# Tuning a minibinder against a Dyadobacter peptidase M61 protein

The target, a Peptidase M61 N-terminal domain-containing protein from Dyadobacter (possibly one domain of it): MKKALVMTILGLASVRAIAQKDAVSAALAKYQVQENLIFDEKLRAKPEDYAYDLKETVTTEGRQKVILASYDPSKAEAERWTVISADDQDPSTTEIKRFRKEHGKAAVPPMKIDESTYKIEKEEGNALTISYQFDPASLVEDNAFIKDFRVYLTVNTLIGKITKVETVNEKPFKIKTFNVPTLNTYSELAWSEADKRYMPKKDNTTMVIKILGQKATTVTILEYSNFKK

The starting minibinder: DFDDDADDDYVEIARRLLRRLLRAALAGDFDKLDRMAEKFAERLRKFARRTDDNDDDDDDIERIIKYAIKILENLEELRRAARRFRRLR

Computed backbone of the complex, before any changes:
């Protein structure tokens, strides 16, 4: 009797996971939204084969630094970024080197969606918001902290395209000695019909760090313009 | 900053220095961070020499020094993790 109940509960959990994926698929189909335009993360990857301009605004506890830069993918990797100004002045050699390191190319290992975590968050007006988590088994060690994050995709149902991606930690976590109560990003995207991919418009990242009772917050805003191939 | 020394609470002064270090590290102000690292070491050596028979203050100051060193040692790993996170879409 008890073993038969456990087998039934495990079977129902599998059916529920399929039903949650099916509910998301049905919601997308209701608005004639193609699933691959929503879930193919390559379509929204940073466009490293395009030239563009970037404005970076970093605000730390009320102090602000603004960097204007341009990216040119035709140059050697170490020199693709040109720093135009830092707080309206010529950038120092140190500022250029650190900007290039901070914005350097980094491989992002593929991550797998945990389909059992799909959720329809909001369906209102012309906006459909879907959320999910990553499968912890698909995360490499350096990215293990991402297991406690949730991704929110906002779809404009009139055009069938993502307009915003939010990634938010659901729990505080640690990176080495740093406690991280908050790490989130909000990315505004626009679909390019000519390029058949999403282009970033704006990224807003908030990070709160706590160590030995000391707390500090930094907000990084990236504004993209003038994409060119 | 010198005016805050009038109360002789070296542990609280050391905690304020740690917070200023953390803020500079998060801001990415590496010129300021290098200057603060030098001054931080000088200030903490001064505090350690001026500690009386209060062994609790010595332990607290030593813990603050340990965490200041950990911030400096692990900052690049923190920034790498944040960079990887920002590339997720």
């Amino acid at each position: 009797m008890k073993k038969a109940l456990v087998m039934t509960i495990l079977g129902l959990a599998s059916v529920r996971a399929i039903a949650q994926k099916d509910a998301v698929s049905a919601a997308l189909a209701k608005y004639q939204v193609q699933e691959n335009l929503i879930f193919d993360e390559k379509l929204r990857a940073k466009p490293e084969d395009y030239a563009y301009d970037l404005k970076e605004t970093v605000t730390t506890e009320g102090r602000q630094k603004v960097i204007l830069a341009s990216y040119d993918p035709s140059k050697a990797e170490a020199e693709r970024w040109t720093v135009i100004s830092a707080d309206d002045q010529d950038p120092s050699t140190t500022e250029i080197k650190r900007f290039r390191k901070e914005h350097g190319k980094a491989a992002v290992p593929p991550m797998k969606i945990d389909e059992s975590t799909y959720k329809i968050e909001k369906e209102e007006g012309n906006a459909l918001t879907i959320s999910y988590q990553f499968d912890p088994a698909s995360l490499v060690e350096d990215n293990a902290f991402i297991k406690d994050f949730r991704v929110y995709l906002t779809v404009n149902t009139l055009i069938g395209k993502i307009t915003k991606v939010e990634t938010v930690n659901e729990k505080p976590f640690k990176i080495k000695t740093f406690n991280v109560p908050t790490l989130n990003t909000y990315s505004e995207l626009a679909w390019s019909e000519a390029d058949k991919r999403y282009m970033p418009k704006k990224d807003n990242t908030t990070m709160v760090i706590k160590i030995l009772g000391q707390k500090a917050t930094t907000v990084t805003i990236l504004e993209y313009s003038n994409f060119k191939k | 900053d010198f005016d805050d020394d009038a109360d002789d609470d070296y542990v609280e002064i050391a905690r304020r220095l740690l917070r200023r270090l953390l803020r500079a590290a998060l801001a990415g102000d590496f010129d300021k961070l290098d200057r603060m690292a030098e001054k931080f070491a000088e200030r903490l050596r001064k505090f350690a020499r001026r500690t009386d028979d209060n062994d609790d203050d010595d332990d607290d100051i030593e813990r603050i020094i340990k965490y200041a060193i950990k911030i400096l040692e692990n900052l690049e790993e923190l920034r790498r993790a944040a960079r990887r996170f920002r590339r997720l879409r």

The site combines greasy strand residues of the target, such as Phe149, Phe178 and Ile211, with charged helix residues, such as Arg98 and Glu102. The binder meets it mainly through helix 1 (contacts from positions 18 to 27) and helix 3 (63 to 88), followed by a loop residue at 89.

Every structure and binding outcome here is a computational prediction, not a measurement. Each round applies its swaps to the best design so far and is judged against it.

## Round 1: What does Arg19Lys + Arg86Thr + Leu88Met do?

Predicted binding is much weaker. The binder gives up two salt bridges, from Arg19 to target Glu61 and from Arg86 to target Glu102. Lys19 hydrogen-bonds to the target backbone instead, and Thr86 rests against target Asp203. Met88 keeps the leucine's greasy partners and adds target Val108. The lost charge pairs may matter, but no swap is tested alone.

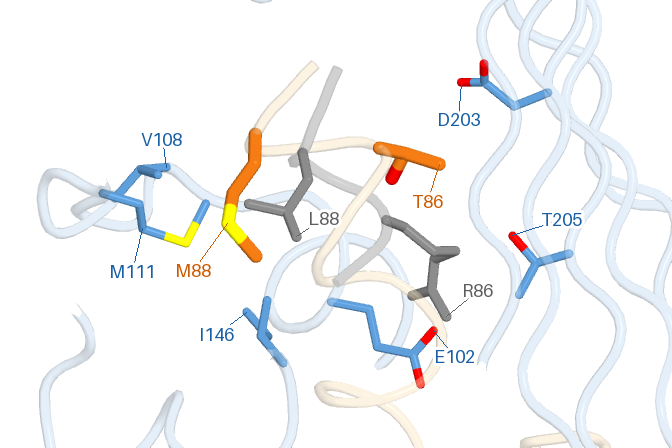
Leu88Met and Arg86Thr near target Glu102, Met111 and Asp203, with old side chains gray, new ones orange and target residues blue. Dashes in these pictures mark polar contacts in a single prediction; some don't hold up in repeat predictions, and the text doesn't count them.

## Round 2: How does Asn74Gln + Arg80Val + Arg84Leu fare?

It scores far below the best design so far. Binder Arg84 hydrogen-bonds to target Asp142 and Asn143, which leucine's side chain cannot do; it lies against target Pro109 instead. Gln74 gains hydrogen bonds to target Thr177, and position 80 has no steady contact either way. These contacts do not settle the cause.

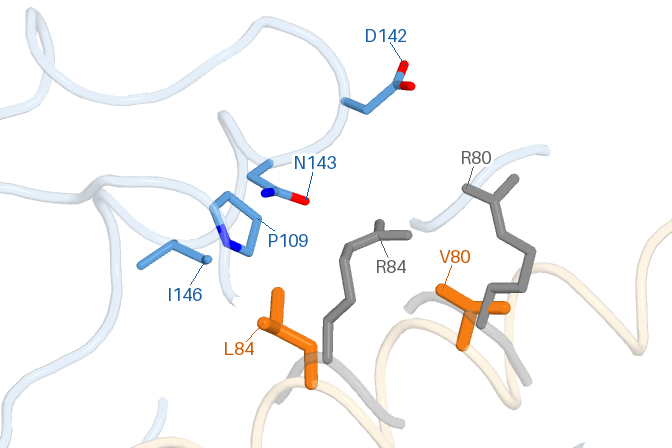
Arg84Leu and Arg80Val with target Pro109, Asp142 and Asn143.

## Round 3: What follows from Leu18Asn + Arg83His + Arg89Asn?

The design comes out far behind in the prediction. Binder Leu18 sits against target Leu212 and Gln214, whereas polar Asn18 only grazes Leu212. His83 moves from target Glu102 to His103. Asn89 trades a salt bridge with target Asp203 for new hydrogen bonds along the strands. Lost greasy contact at 18 is one plausible cost.

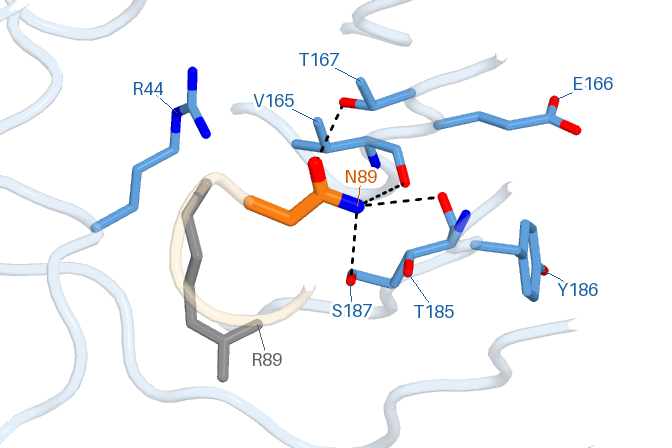
Arg89Asn with target Arg44, Val165, Thr167, Thr185 and Ser187.

## Round 4: What happens with Ile71Leu + Arg89Leu?

This pair is predicted to bind much worse. Beforehand, binder Ile71 nestles against target Phe178 and Ile211, and Arg89 makes polar links to target Ser187 and Asp203. The new complex cannot be placed reliably, so there are no new contacts to explain the drop.

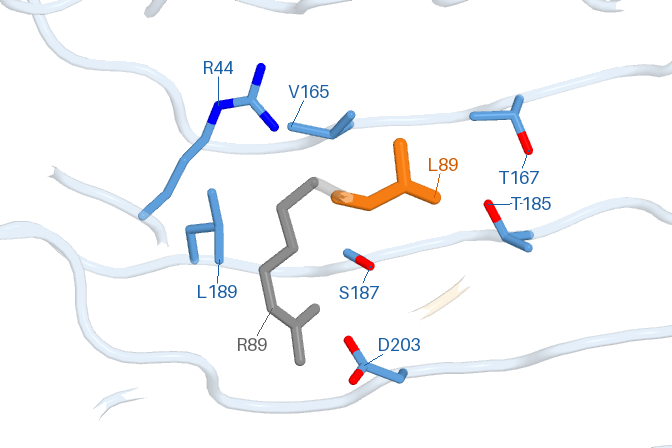
Arg89Leu with target Arg44, Ser187 and Asp203.

## Round 5: Where does Leu18Phe + Ala82Arg lead?

Predicted binding is stronger, and both swaps are carried forward. The larger ring of binder Phe18 keeps target Leu212 and Gln214 and also reaches Ile211. Ala82 only brushes target Met207, but Arg82 lies against it and forms a salt bridge with target Glu102. Both seem to fill unused room with suitable chemistry, though their shares cannot be separated.

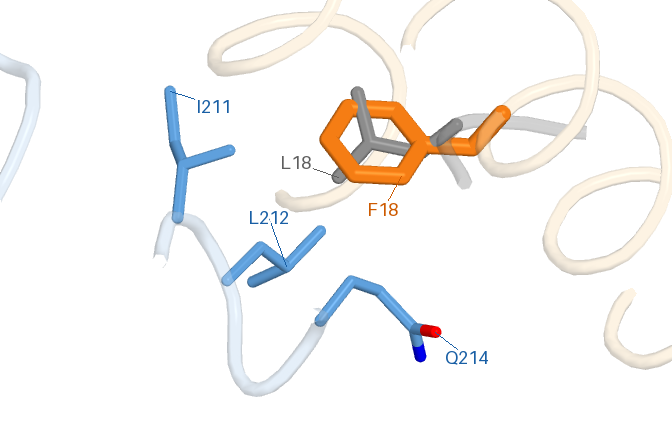
Leu18Phe with target Ile211, Leu212 and Gln214.

## Round 6: How does Ala27Ile + Ile71Pro compare?

It falls far behind in the prediction. Binder Ile27 extends beyond target Thr60 to Arg63, Gln64 and Lys65. Pro71 exchanges target Phe178 for Leu212, and binder Leu22 loses target Ile211 and Ala216. Proline lacks the backbone hydrogen a helix needs, so it may distort helix 3, while the bulkier Ile27 may displace helix 1.

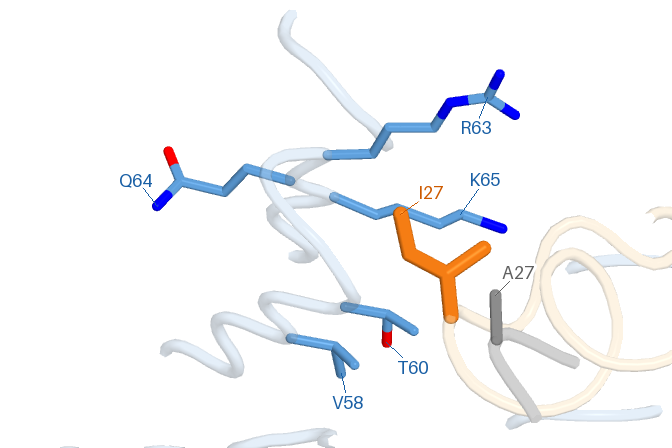
Ala27Ile with target Thr60, Arg63, Gln64 and Lys65.

## Round 7: What is the effect of Ile64Trp + Arg79Lys?

The variant scores well below the best design so far. Binder Trp64 keeps the isoleucine's contact with target Leu212 and adds Gln214, but binder Phe18 loses Leu212, suggesting that the rings compete for space. Lys79 stays positive yet has no steady partner, giving up the arginine's salt bridge to target Glu102.

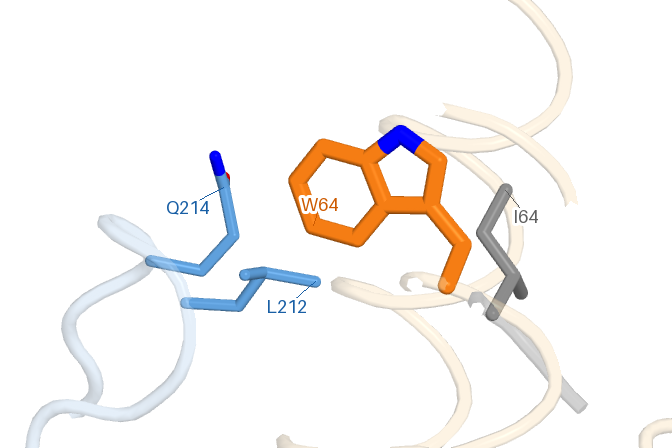
Ile64Trp with target Leu212 and Gln214.

## Round 8: What comes of Asp3Glu + Phe85Met + Arg89Leu?

This design comes out ahead in the prediction, and all three swaps are kept. Flexible binder Met85 retains target Phe149, Thr167 and Leu183, and exchanges Asn184 and Thr185 for greasier Phe145 and Ile146. Leu89 makes only glancing contact, shedding the arginine's polar links but also its closeness to positive target Lys46. Position 3, in a loop, has no steady contact before or after.

A better fit at 85 is plausible, though not isolated. Since Arg89Leu also appears in round 4, suspicion there shifts toward Ile71Leu.

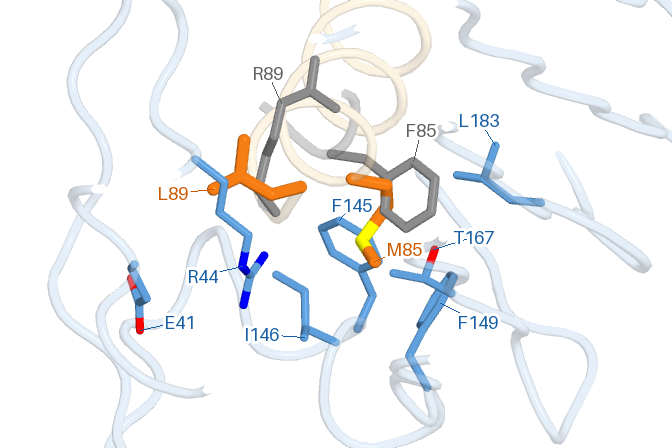
Arg89Leu and Phe85Met with target Arg44, Phe145, Ile146 and Phe149.

## Round 9: What does Leu26Asn + Ile71Leu + Arg83Lys change?

Predicted binding is far weaker, and the binder shifts position. Its Leu26 lies against target Ile209, Ala216 and Thr218, but Asn26 finds no steady partner. Leu71 loses target Ile211 and only skims Phe178. Lys83 replaces a salt bridge to target Glu102 with hydrogen bonds to the target backbone. Two greasy anchors loosen together, which may explain the shift.

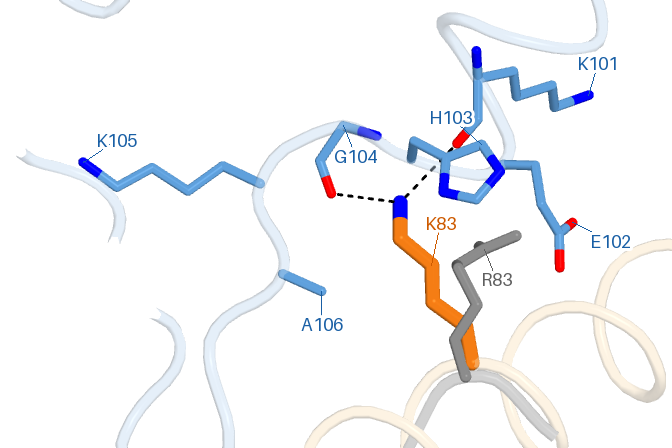
Arg83Lys with target Lys101, Glu102, Gly104 and Ala106.

## Round 10: How does Arg23Leu + Ala27Pro + Leu89Ala turn out?

It is predicted to bind much worse. Binder Leu23 still meets target Glu61, now without a complementary charge. Pro27 leaves target Thr60, while Ala89 settles against target Val165 and Thr185. Binder Leu22 and Leu26 both lose target Ala216, suggesting that proline disturbs how helix 1 sits.

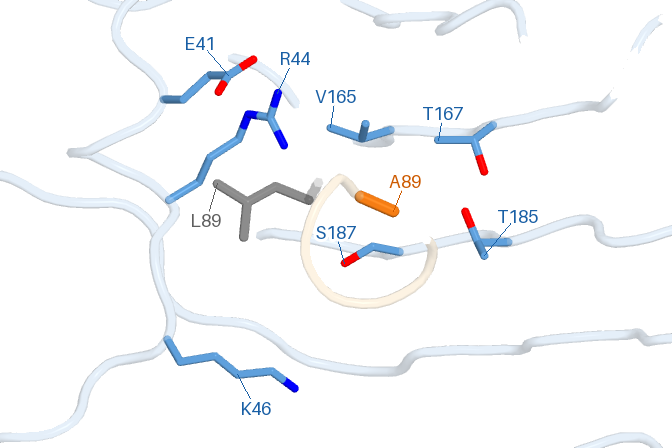
Leu89Ala with target Arg44, Val165 and Thr185.

## Round 11: What about Ile71Leu + Leu88Asn + Leu89Gln?

The design scores below the best design so far. Binder Leu71 holds target Phe178 but again misses Ile211; leucine branches differently from isoleucine and may fit less well. Polar Asn88 keeps target Met111 but loses Phe134 and Ile146. Gln89, replacing a loosely held leucine, hydrogen-bonds to target Thr185, apparently too little to compensate.

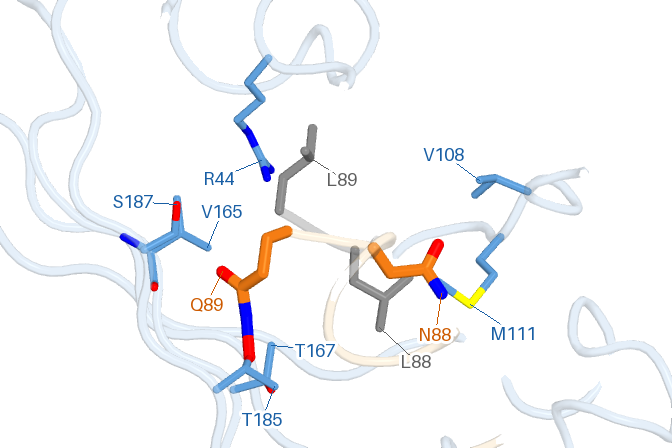
Leu89Gln and Leu88Asn with target Arg44, Met111 and Thr185.

## Round 12: Where does Phe30Tyr + Arg84Ile + Arg86Val land?

Predicted binding is about the same, and the swaps are not kept. Binder Tyr30 leans on target Arg98 as phenylalanine does. Ile84 loses the polar links to target Asp142 and Asn143, but binder Arg80 now hydrogen-bonds to both. Val86 trades a salt bridge with target Glu102 for contact with Thr205.

Neither replaced arginine looks essential. Arg80 may cover for Arg84, which is impossible in round 2, where both are removed.

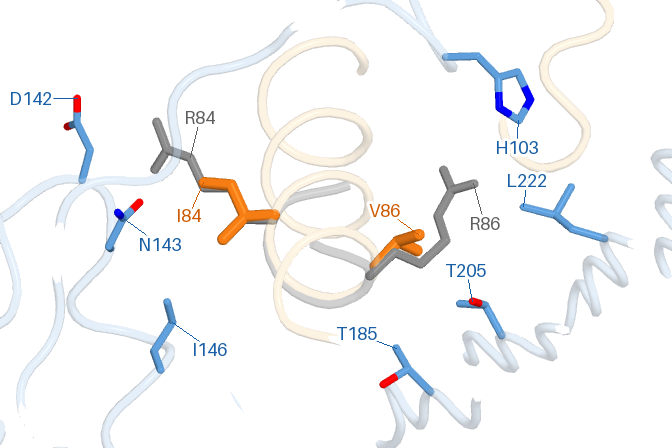
Arg86Val and Arg84Ile with target Asp142, Asn143 and Thr205.

## Round 13: What results from Met85Phe + Arg87Asp + Leu89Tyr?

The prediction puts it far behind. Binder Phe85 resumes its earlier contacts, losing target Phe145 and Ile146. Asp87 exchanges a hydrogen bond to the backbone of target Gly104 for a salt bridge with Lys46, and bulky Tyr89 reaches target Val151 and Thr167. The result fits a preference for methionine at 85 without proving it.

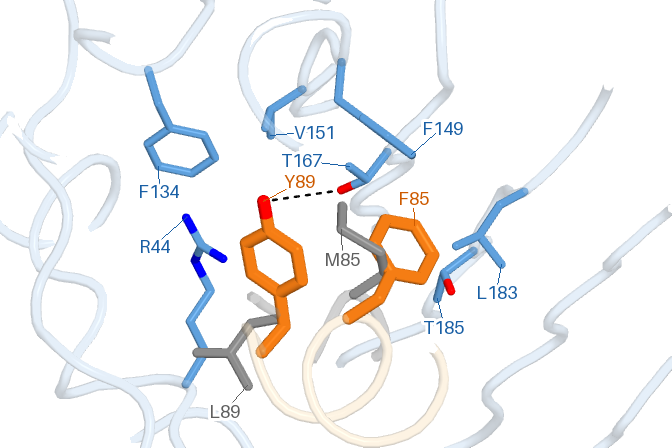
Met85Phe and Leu89Tyr with target Phe149, Val151, Thr167 and Leu183.

## Round 14: How does Leu26Asn + Lys70Arg perform?

It scores far below the best design so far. Binder Arg70 touches target Thr177 just as lysine does. Asn26 abandons target Ile209, Ala216 and Thr218 for Gln214, and other helix 1 contacts loosen. Together with round 9, this suggests that position 26 needs a greasy side chain.

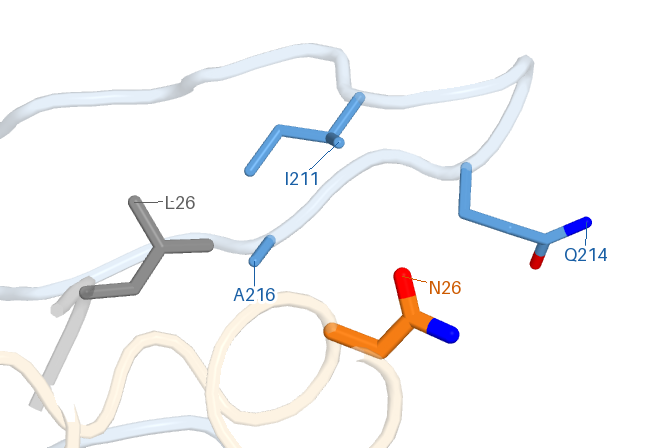
Leu26Asn with target Ile211, Gln214 and Ala216, the old binder overlaid on the new pose.

## Round 15: What does Leu78Val + Arg83Asn bring?

Predicted binding is much weaker. Shorter binder Val78 keeps target Ile175, Phe178 and Met207 but no longer reaches Ile209. Neutral Asn83 hydrogen-bonds to target Glu102 where arginine forms a salt bridge. Either loss could contribute.

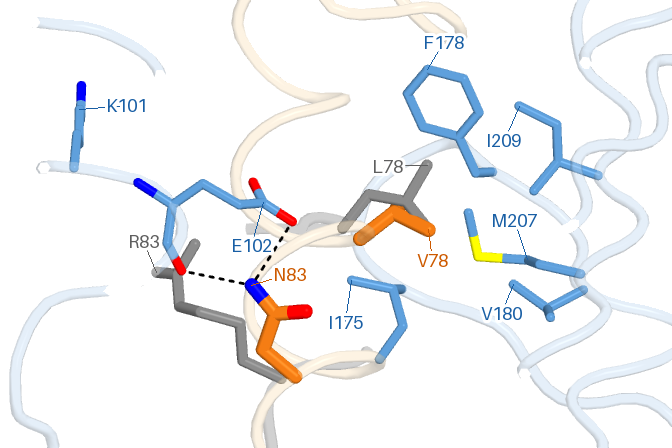
Leu78Val and Arg83Asn with target Glu102, Ile175, Phe178 and Ile209.

## The resulting design

The overall best comes from round 8. It carries Asp3Glu + Leu18Phe + Ala82Arg + Phe85Met + Arg89Leu and is predicted to bind better than the start, with a confidently modelled interface.

Its sequence: DFEDDADDDYVEIARRLFRRLLRAALAGDFDKLDRMAEKFAERLRKFARRTDDNDDDDDDIERIIKYAIKILENLEELRRARRRMRRLL

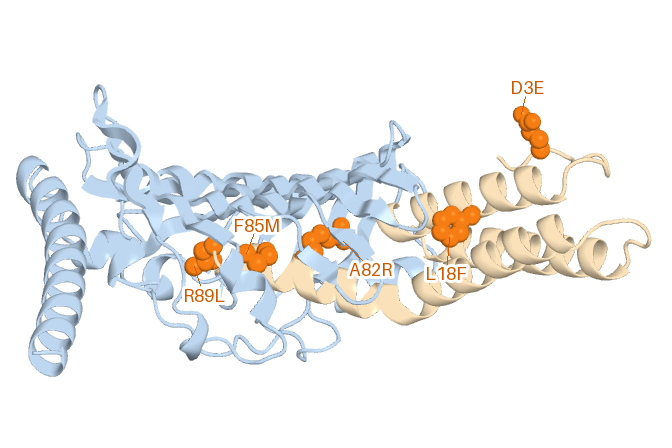
The whole final complex, with the target pale blue, the binder pale orange and side chains that differ from the start as orange spheres.

## What this target wants

The predictions favor greasy side chains along both main binder helices, although grouped swaps make each preference an inference. On helix 1, Phe18, Leu22 and Leu26 cover the target surface around Ile209, Ile211 and Ala216, with small Ala27 beside them. On helix 3, Ile71 and Leu78 flank target Phe178, while Met85 and Leu88 gather around target Ile146.

They also favor arginines facing target Glu102. Binder Arg79, Arg82 and Arg83 all form salt bridges there, and every design that replaces Arg83 falls far behind. Binder positions 30, 84 and 86 appear more tolerant, and position 89 does not seem to need its polar links.

The predictions disfavor polar side chains at binder positions 18, 26 and 88, proline in the contact helices, extra bulk at 27 or 64, and a shorter side chain at 78. Even leucine at 71 appears only in designs predicted to bind worse, so shape seems to count as well as greasiness.